Client: A loop tyrosine stands out at this site on my target, an N-acyl homoserine lactonase family protein from Pseudomonadota.

The target sequence is: MPIDDLPCYEVFAVRYAWVDKQRGTNFVTCDHYDRSMPMDYFVWLIRNGEKLILVDTGFNEAAAHQRKRNFLRSPIDGLALLGVRPEQVTEVILTHLHYDHAGNIDLLPNARLHVQEKEMQYATGKYMKYHALCHAYTVEDVIDVLKGVYDDRVAFHDGDDTLYPGVELLLIGGHTMGLQAVRVHTRRGWVVLASDASHYYENMDQQSPFPIVFNVGDMLAGYEKLRRAAESTAHIVPGHDPEVMKRYPAWGAQDQGIVALHENPLPASPEKTHTP

My starting 94-residue minibinder is: SDDYEDYLLENAEDNIEKLGDEDAKKAVEELMADEEGKKKLLHYLTQFNFYYMQGLMTKEEAEAFAEGVAAGDEENDLKVKKVIQALTPVLYKN

Modelled complex:
């Protein structure tokens, strides 16, 4: 479809949790390994008129407690701040099935779940016997997706695909076997929601992999695929970087933890401070 | 534990216990009791686990990795070296 005919979507990042980490656990090789480098947890809402597409579902308070994450609110409560009730969400894109992305599927009763075939294969396959590869999955979340398959609620994709004009799925892999990014047409051009194809800006900008990874080659090639898919490097949004909350304009009250990704990033400005 | 940092630490402790290496076990306990020691241990376990998972280390490279850790001769550097050296046989038994 010609780009002039594509709809423009609003895209929001909704911060719902965070955890402090040290830099040395976010890169295979780095300097200043003992420096604090927090991780934020997001879900994303893509909106055009009445069309509502949720990208990932986050985790709930019980999972936050179990995994020692600082829980700010349910992602569903974050959507309510955008005027979105869970029953209105008819499409969910699951970038992958880790606990912080697939943990609230049961709260979205009317949603069709968009999952890569390779991700379901991975999350139910032979590699899950290795703790190094399975530790970020919660088996009950994977079971919920499996139940969704039998209830005709899951749409499987096998590679890159177009969900709607201006909303595209990009098979990346790397972090997991079937991780997908989301490419969204906006008023400022194509924005790419990288999810865990790049946890931080620094992972993709320095081509420095996050250490939780299934296939390093796919992850490194993934950084290039993100750059080709986005309008520019500045249009790629990492999955877990607190810098996202600083670079983009707040939507609503500044301390509500929501930023507008379809808006131009703020000029080089002082730190945007938000209370955890 | 579902946290990756907890995984790294527990995996190291479990493997050292299975190997019966009392010097490495003591080193892990002392590192975990010291905030700076814990951060250093986590950093090098992150690197070691990555290289092991990717099959990117020969035995010689694992030994060189452990020696590189101790280049500073700090007490915590030497303790981390003991931990990494103890874990090297796990890499080469598979």
């Amino acid at each position: 479809m010609p780009i002039d005919d594509l709809p423009c979507y609003e895209v929001f990042a909704v911060r719902y949790a965070w955890v402090d980490k040290q830099r040395g656990t976010n890169f295979v090789t780095c300097d200043h390994y003992d420096r604090s480098m927090p991780m934020d947890y997001f879900v994303w809402l893509i909106r055009n008129g009445e069309k509502l597409i949720l990208v990932d579902t986050g985790f709930n308070e019980a999972a936050a407690h179990q995994r020692k994450r600082n829980f700010l609110r349910s992602p569903i409560d974050g959507l309510a701040l955008l005027g979105v009730r869970p029953e209105q969400v008819t499409e969910v894109i699951l970038t992958h099935l880790h606990y912080d992305h697939a943990g609230n599927i049961d709260l979205l009763p009317n949603a069709r779940l968009h999952v890569q075939e390779k991700e379901m294969q991975y999350a139910t396959g032979k590699y899950m016997k290795y703790h190094a590869l399975c530790h970020a999955y919660t088996v009950e979340d994977v079971i919920d997706v499996l139940k969704g398959v039998y209830d005709d609620r899951v749409a499987f994709h096998d590679g890159d695909d177009t969900l709607y004009p201006g909303v595209e799925l990009l098979l990346i892999g790397g972090h997991t076997m079937g991780l997908q990014a989301v490419r969204v047409h906006t008023r400022r051009g194509w924005v790419v929601l990288a999810s865990d194809a790049s946890h931080y800006y620094e992972n993709m900008d320095q081509q420095s992999p996050f250490p939780i990874v299934f296939n390093v080659g796919d992850m490194l090639a993934g950084y290039e695929k993100l750059r080709r898919a986005a309008e520019s490097t500045a249009h790629i949004v990492p999955g877990h970087d607190p810098e996202v909350m600083k670079r983009y304009p707040a939507w609503g009250a500044q301390d509500q933890g929501i930023v507008a990704l379809h808006e131009n990033p703020l000029p080089a400005s002082p730190e945007k401070t938000h209370t955890p | 534990s579902d946290d990756y940092e907890d995984y790294l630490l527990e995996n190291a402790e479990d493997n050292i216990e299975k190997l019966g290496d009392e010097d490495a076990k003591k080193a892990v306990e002392e590192l975990m009791a010291d905030e700076e020691g814990k951060k250093k241990l986590l950093h090098y376990l992150t690197q070691f686990n990555f290289y092991y998972m990717q099959g990117l280390m020969t035995k010689e490279e694992a030994e060189a990795f452990a020696e590189g850790v101790a280049a500073g001769d700090e007490e915590n550097d030497l303790k981390v070296k003991k931990v990494i050296q103890a874990l090297t046989p796990v890499l080469y038994k598979n």

How do they meet?

Consultant: Every complex here is a model, and every binding outcome is computed from it rather than measured. That tyrosine, target Y33, lies against binder helix 3, which also covers target V28, P211 and V213. The binder's acidic N-terminal stretch faces target K21, R67, K68 and R69.

Client: Binder Y7 rests against target H131 and A132, and binder H43 against target Y33. Is predicted binding diminished in the Y7F/H43F mutant?

Consultant: No, it is undiminished, and the start remains the incumbent. F7 keeps the same partners, F43 adds target G24, and binder Q47 gains a hydrogen bond to target T29. Retaining rings probably preserves the packing.

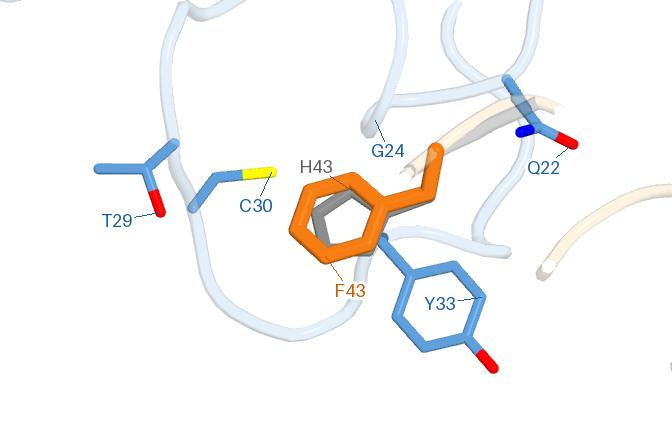
H43F with target G24 and Y33, showing the old side chain in gray, the new in orange and target residues in blue. The close-ups each come from a single predicted structure, whose polar contacts are dashed; the description keeps to bonds found in a majority of the models.

Client: Binder K39 touches target Q22 and D34, with a backbone hydrogen bond to Q22. Would K39T, plus H43V beside target Y33, be a step backward?

Consultant: Yes, predicted binding worsens. No reliable pose emerges, so new contacts are unknown. Short, branched side chains may not reach these loops.

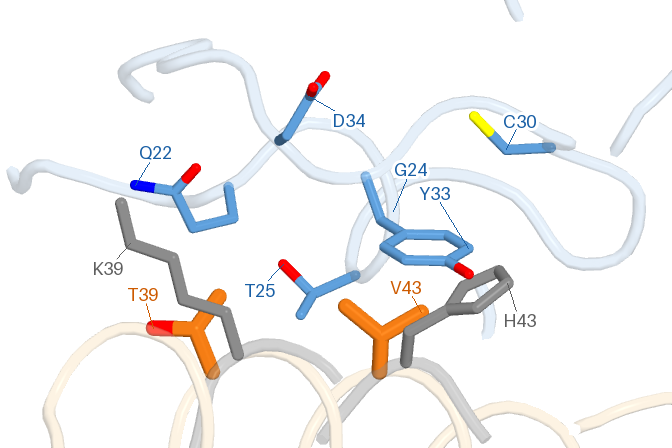
H43V and K39T with target Q22, Y33 and D34.

Client: Binder D14 has no lasting contact, while Q47 hydrogen-bonds to the backbone of target V28. How does D14E/Q47M compare with the incumbent?

Consultant: It is predicted to bind about as well, and is not kept. E14 stays uninvolved, and M47 only grazes target V28 and T29. Methionine cannot make the old hydrogen bond, which therefore seems dispensable here.

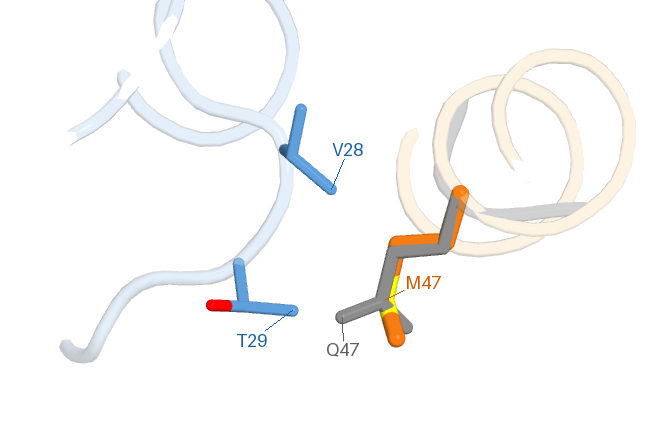
Q47M with target V28 and T29.

Client: Binder Y4 lies on target H135 and I212, and binder F50 on target V28, V213 and V216. I need something at least as good as the incumbent. Does Y4Q/F50V clear that bar?

Consultant: Yes, it is a predicted match, though the incumbent stays. Q4 keeps both partners and hydrogen-bonds to H135. V50 trades target V216 for P211, and binder Q54 gains a hydrogen bond to the target F214 backbone. The polar contacts may offset the lost rings.

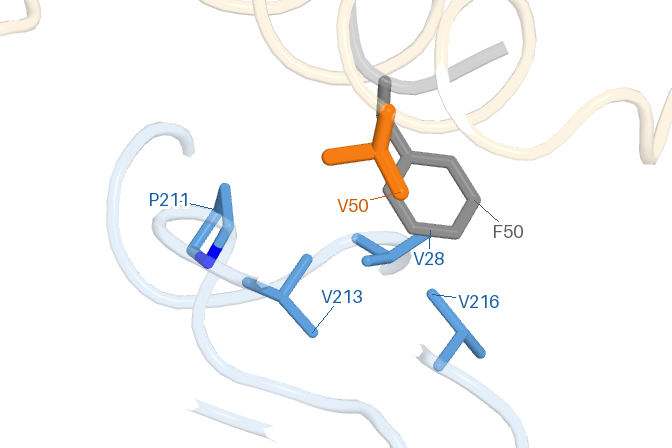
F50V with target V28, P211, V213 and V216.

Client: Y4A/H43S removes the rings facing target H135, I212 and Y33. Is binding diminished?

Consultant: Yes, greatly, in the prediction. The binder cannot be placed with confidence. Such small side chains probably sacrifice packing on both helices, though their shares cannot be separated.

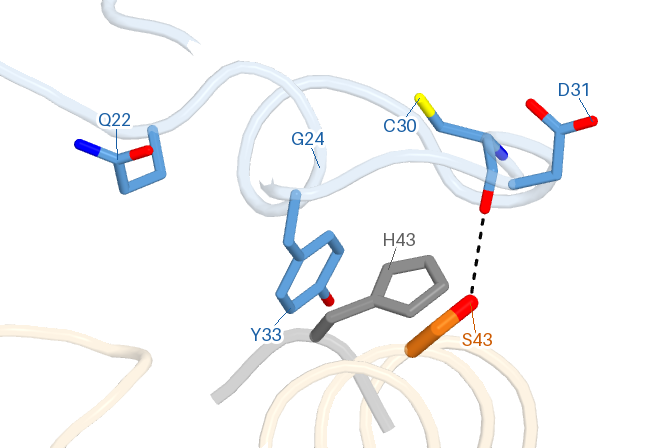
H43S with target G24 and Y33.

Client: K39A/Q47F changes the lysine against target Q22 and D34 and the glutamine bonded to target V28. Would that be a step backward?

Consultant: Yes, modelled binding worsens sharply, leaving no trustworthy pose. Since methionine is tolerated at binder position 47, the missing glutamine bond seems an insufficient explanation. Alanine's short reach or phenylalanine's bulk could be responsible.

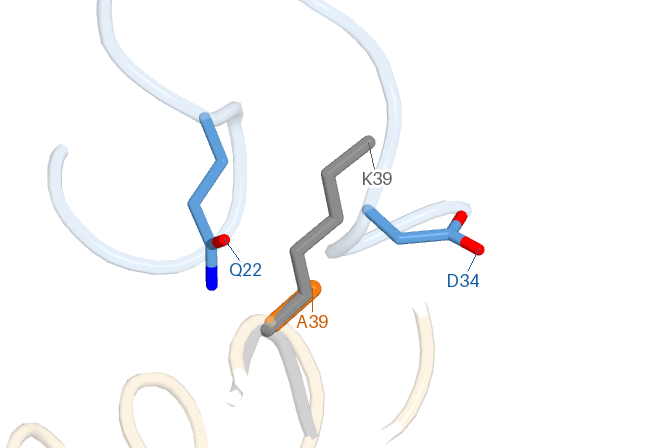
K39A with target Q22 and D34.

Client: Binder D2 hydrogen-bonds to target Q66 and touches R67. Describe how D2K binds when paired with Y7F, beside target H131 and A132.

Consultant: It is expected to bind more weakly than the incumbent, and its placement is uncertain. Y7F is tolerated alongside H43F, so suspicion falls on K2, which the target's basic 67–69 stretch may repel.

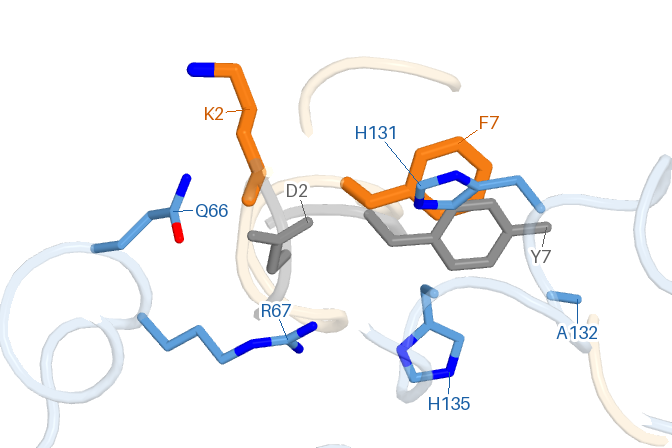
D2K and Y7F with target Q66, R67, H131 and A132.

Client: Binder E5 forms a salt bridge with target K21 and a hydrogen bond with T25, while binder M53 touches target A132. Does E5G/M53R at least equal the incumbent?

Consultant: No, its predicted binding falls short, without dependable contacts to inspect. Glycine removes the acid and may loosen helix 1, while arginine brings charge to a nonpolar contact. Either could hurt.

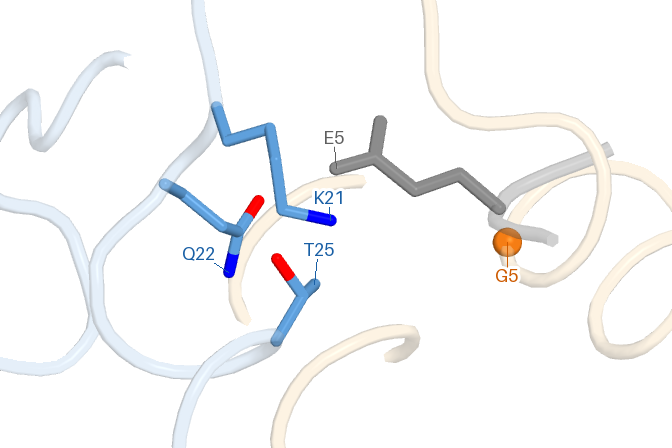
E5G with target K21, Q22 and T25.

Client: Consider S1Y/Y4H/H43L/T46Y. Binder S1 has no regular partner, Y4 meets target H135 and I212, H43 meets target Y33, and T46 meets target P211. Is binding diminished?

Consultant: Yes, computed binding is much weaker, and the pose is unresolved. Tyrosine might crowd target P211, but simultaneous substitutions obscure the cause.

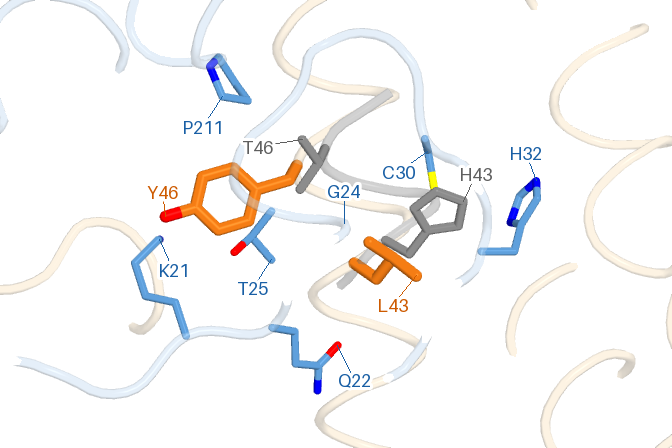
H43L and T46Y with target G24, T25 and P211.

Client: D2K/E5F/K39I/K40L alters the residues facing target Q66 and R67, K21 and T25, Q22 and D34, and Y33, respectively. Would it set the binder back?

Consultant: Yes, predicted binding worsens greatly. No convincing arrangement appears. Losing polar partnerships in both the N-terminal stretch and helix 3 is a plausible reason.

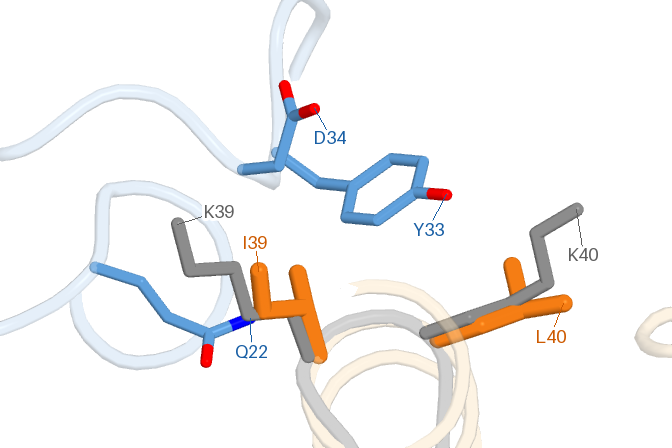
K39I and K40L with target Q22, Y33 and D34, the mutant overlaid on the earlier design's pose.

Client: E5D/E35D shortens two binder acids. E5 engages target K21 and T25, whereas E35 has no persistent contact. How does this mutant compare?

Consultant: It is predicted to bind more tightly and becomes the incumbent, carrying both substitutions forward. D5 keeps the K21 salt bridge and T25 packing but loses the hydrogen bond, while binder Y4 adds target A132. These contacts do not clearly explain the gain.

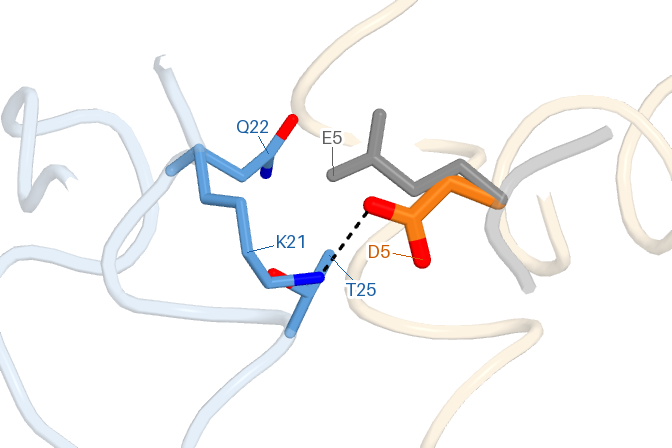
E5D with target K21, Q22 and T25.

Client: In this incumbent, Q54 hydrogen-bonds to the target V213 backbone, and binder K39 still meets target Q22 and D34. Is K39H/Q54N at least as good?

Consultant: Yes, it roughly matches in predicted binding, but is not adopted. H39 touches target Q22, Y33 and D34, hydrogen-bonding to D34, while N54 merely brushes target V213, F214 and V216. Binder E36 gains a hydrogen bond to target Y33, and binder L42 leaves target Q22. Gains and losses may cancel.

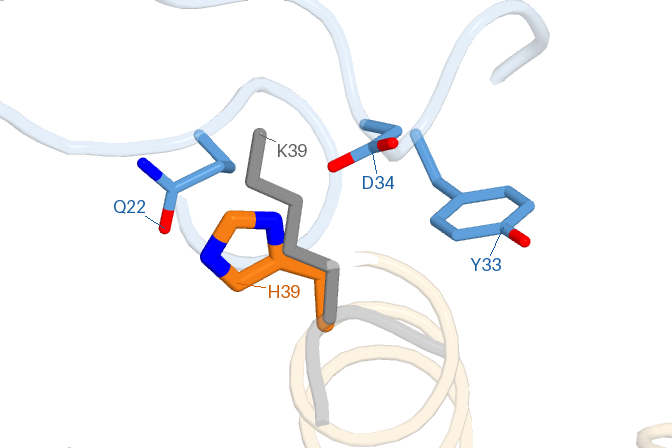
K39H with target Q22, Y33 and D34.

Client: Binder D2 contacts target Q66 and R67, and binder E36 sits near the similarly charged target D34. Is binding diminished in D2G/E36K?

Consultant: No, predicted binding is enhanced, and both substitutions join the incumbent. G2 hardly reaches Q66 and R67, and K36 has no stable partner. Relief of repulsion from target D34 is plausible, although glycine's contribution is not isolated.

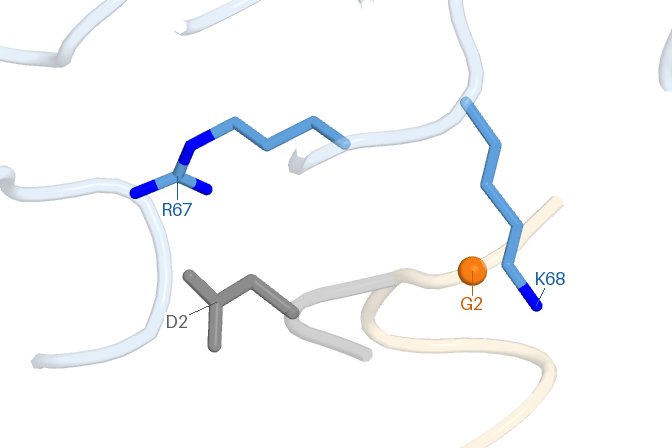
D2G with target R67 and K68, the old binder overlaid on the new pose.

Client: Binder Y4 now touches target A132, H135 and I212, and binder D5 meets target K21 and T25. Binder D73 and P89 lack consistent contacts. Would Y4F/D5E/D73G/P89E be a step backward?

Consultant: No, it is a predicted step forward, and all four are kept. F4 nestles against target H135, P211 and I212, and E5 regains the hydrogen bond to target T25. Binder Y7 picks up target A132 and H135, while binder L42 loses target Q22 and T25, and binder F50 loses target P211. Phenylalanine may suit its largely nonpolar surroundings, but no substitution earns individual credit. Both directions of the swap at position 5 occur in improved mutants, so neither acid is clearly preferable.

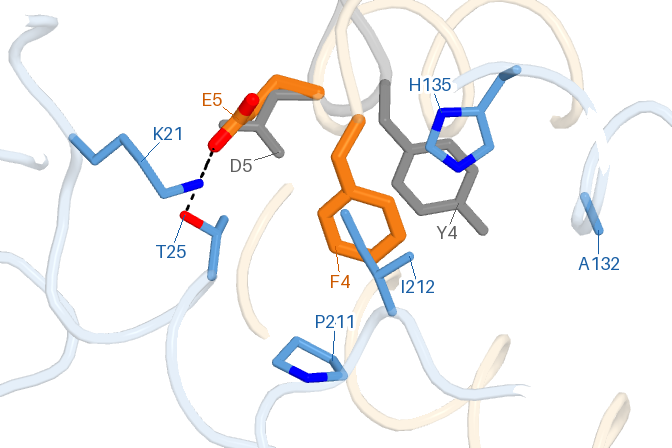
Y4F and D5E with target K21, T25, H135, P211 and I212.

Client: Which design ranks highest overall?

Consultant: That last mutant, with far better predicted binding than the start and a confidently modelled interface. It carries D2G, Y4F, E35D, E36K, D73G and P89E, with position 5 back at glutamate.

Its sequence is: SGDFEDYLLENAEDNIEKLGDEDAKKAVEELMADDKGKKKLLHYLTQFNFYYMQGLMTKEEAEAFAEGVAAGGEENDLKVKKVIQALTEVLYKN

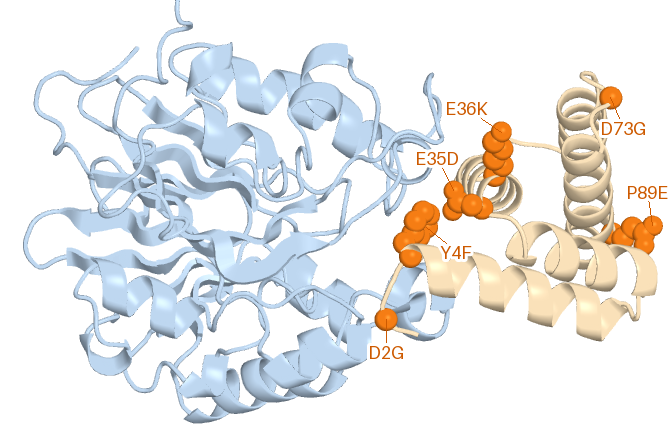
The whole final complex, with the target pale blue, the binder pale orange and side chains differing from the start as orange spheres.

Client: What does this target want from a binder?

Consultant: Near the binder's N-terminus, the predictions favor an acid at 5 for target K21 and rings at 4 and 7 around target H135, although glutamine at 4 is tolerated. Binder D3 pairs with target R69, but is never varied.

On helix 3, they favor lysine or histidine at 39 for target Q22 and D34, and histidine or phenylalanine at 43 for target Y33. Binder K40, T46, F50, Y51 and M53 supply further packing. Binder Q47 and Q54 bond to the target backbone, though they, like F50, tolerate some replacement.

They lean against an acid at binder 36, lysine at 2, losing the acid at 5, and small or aliphatic residues at 39 and 43. Bulky rings at 46 or 47 and arginine at 53 also appear only in lower-ranked mutants. Because every mutant combines substitutions, each preference remains an inference.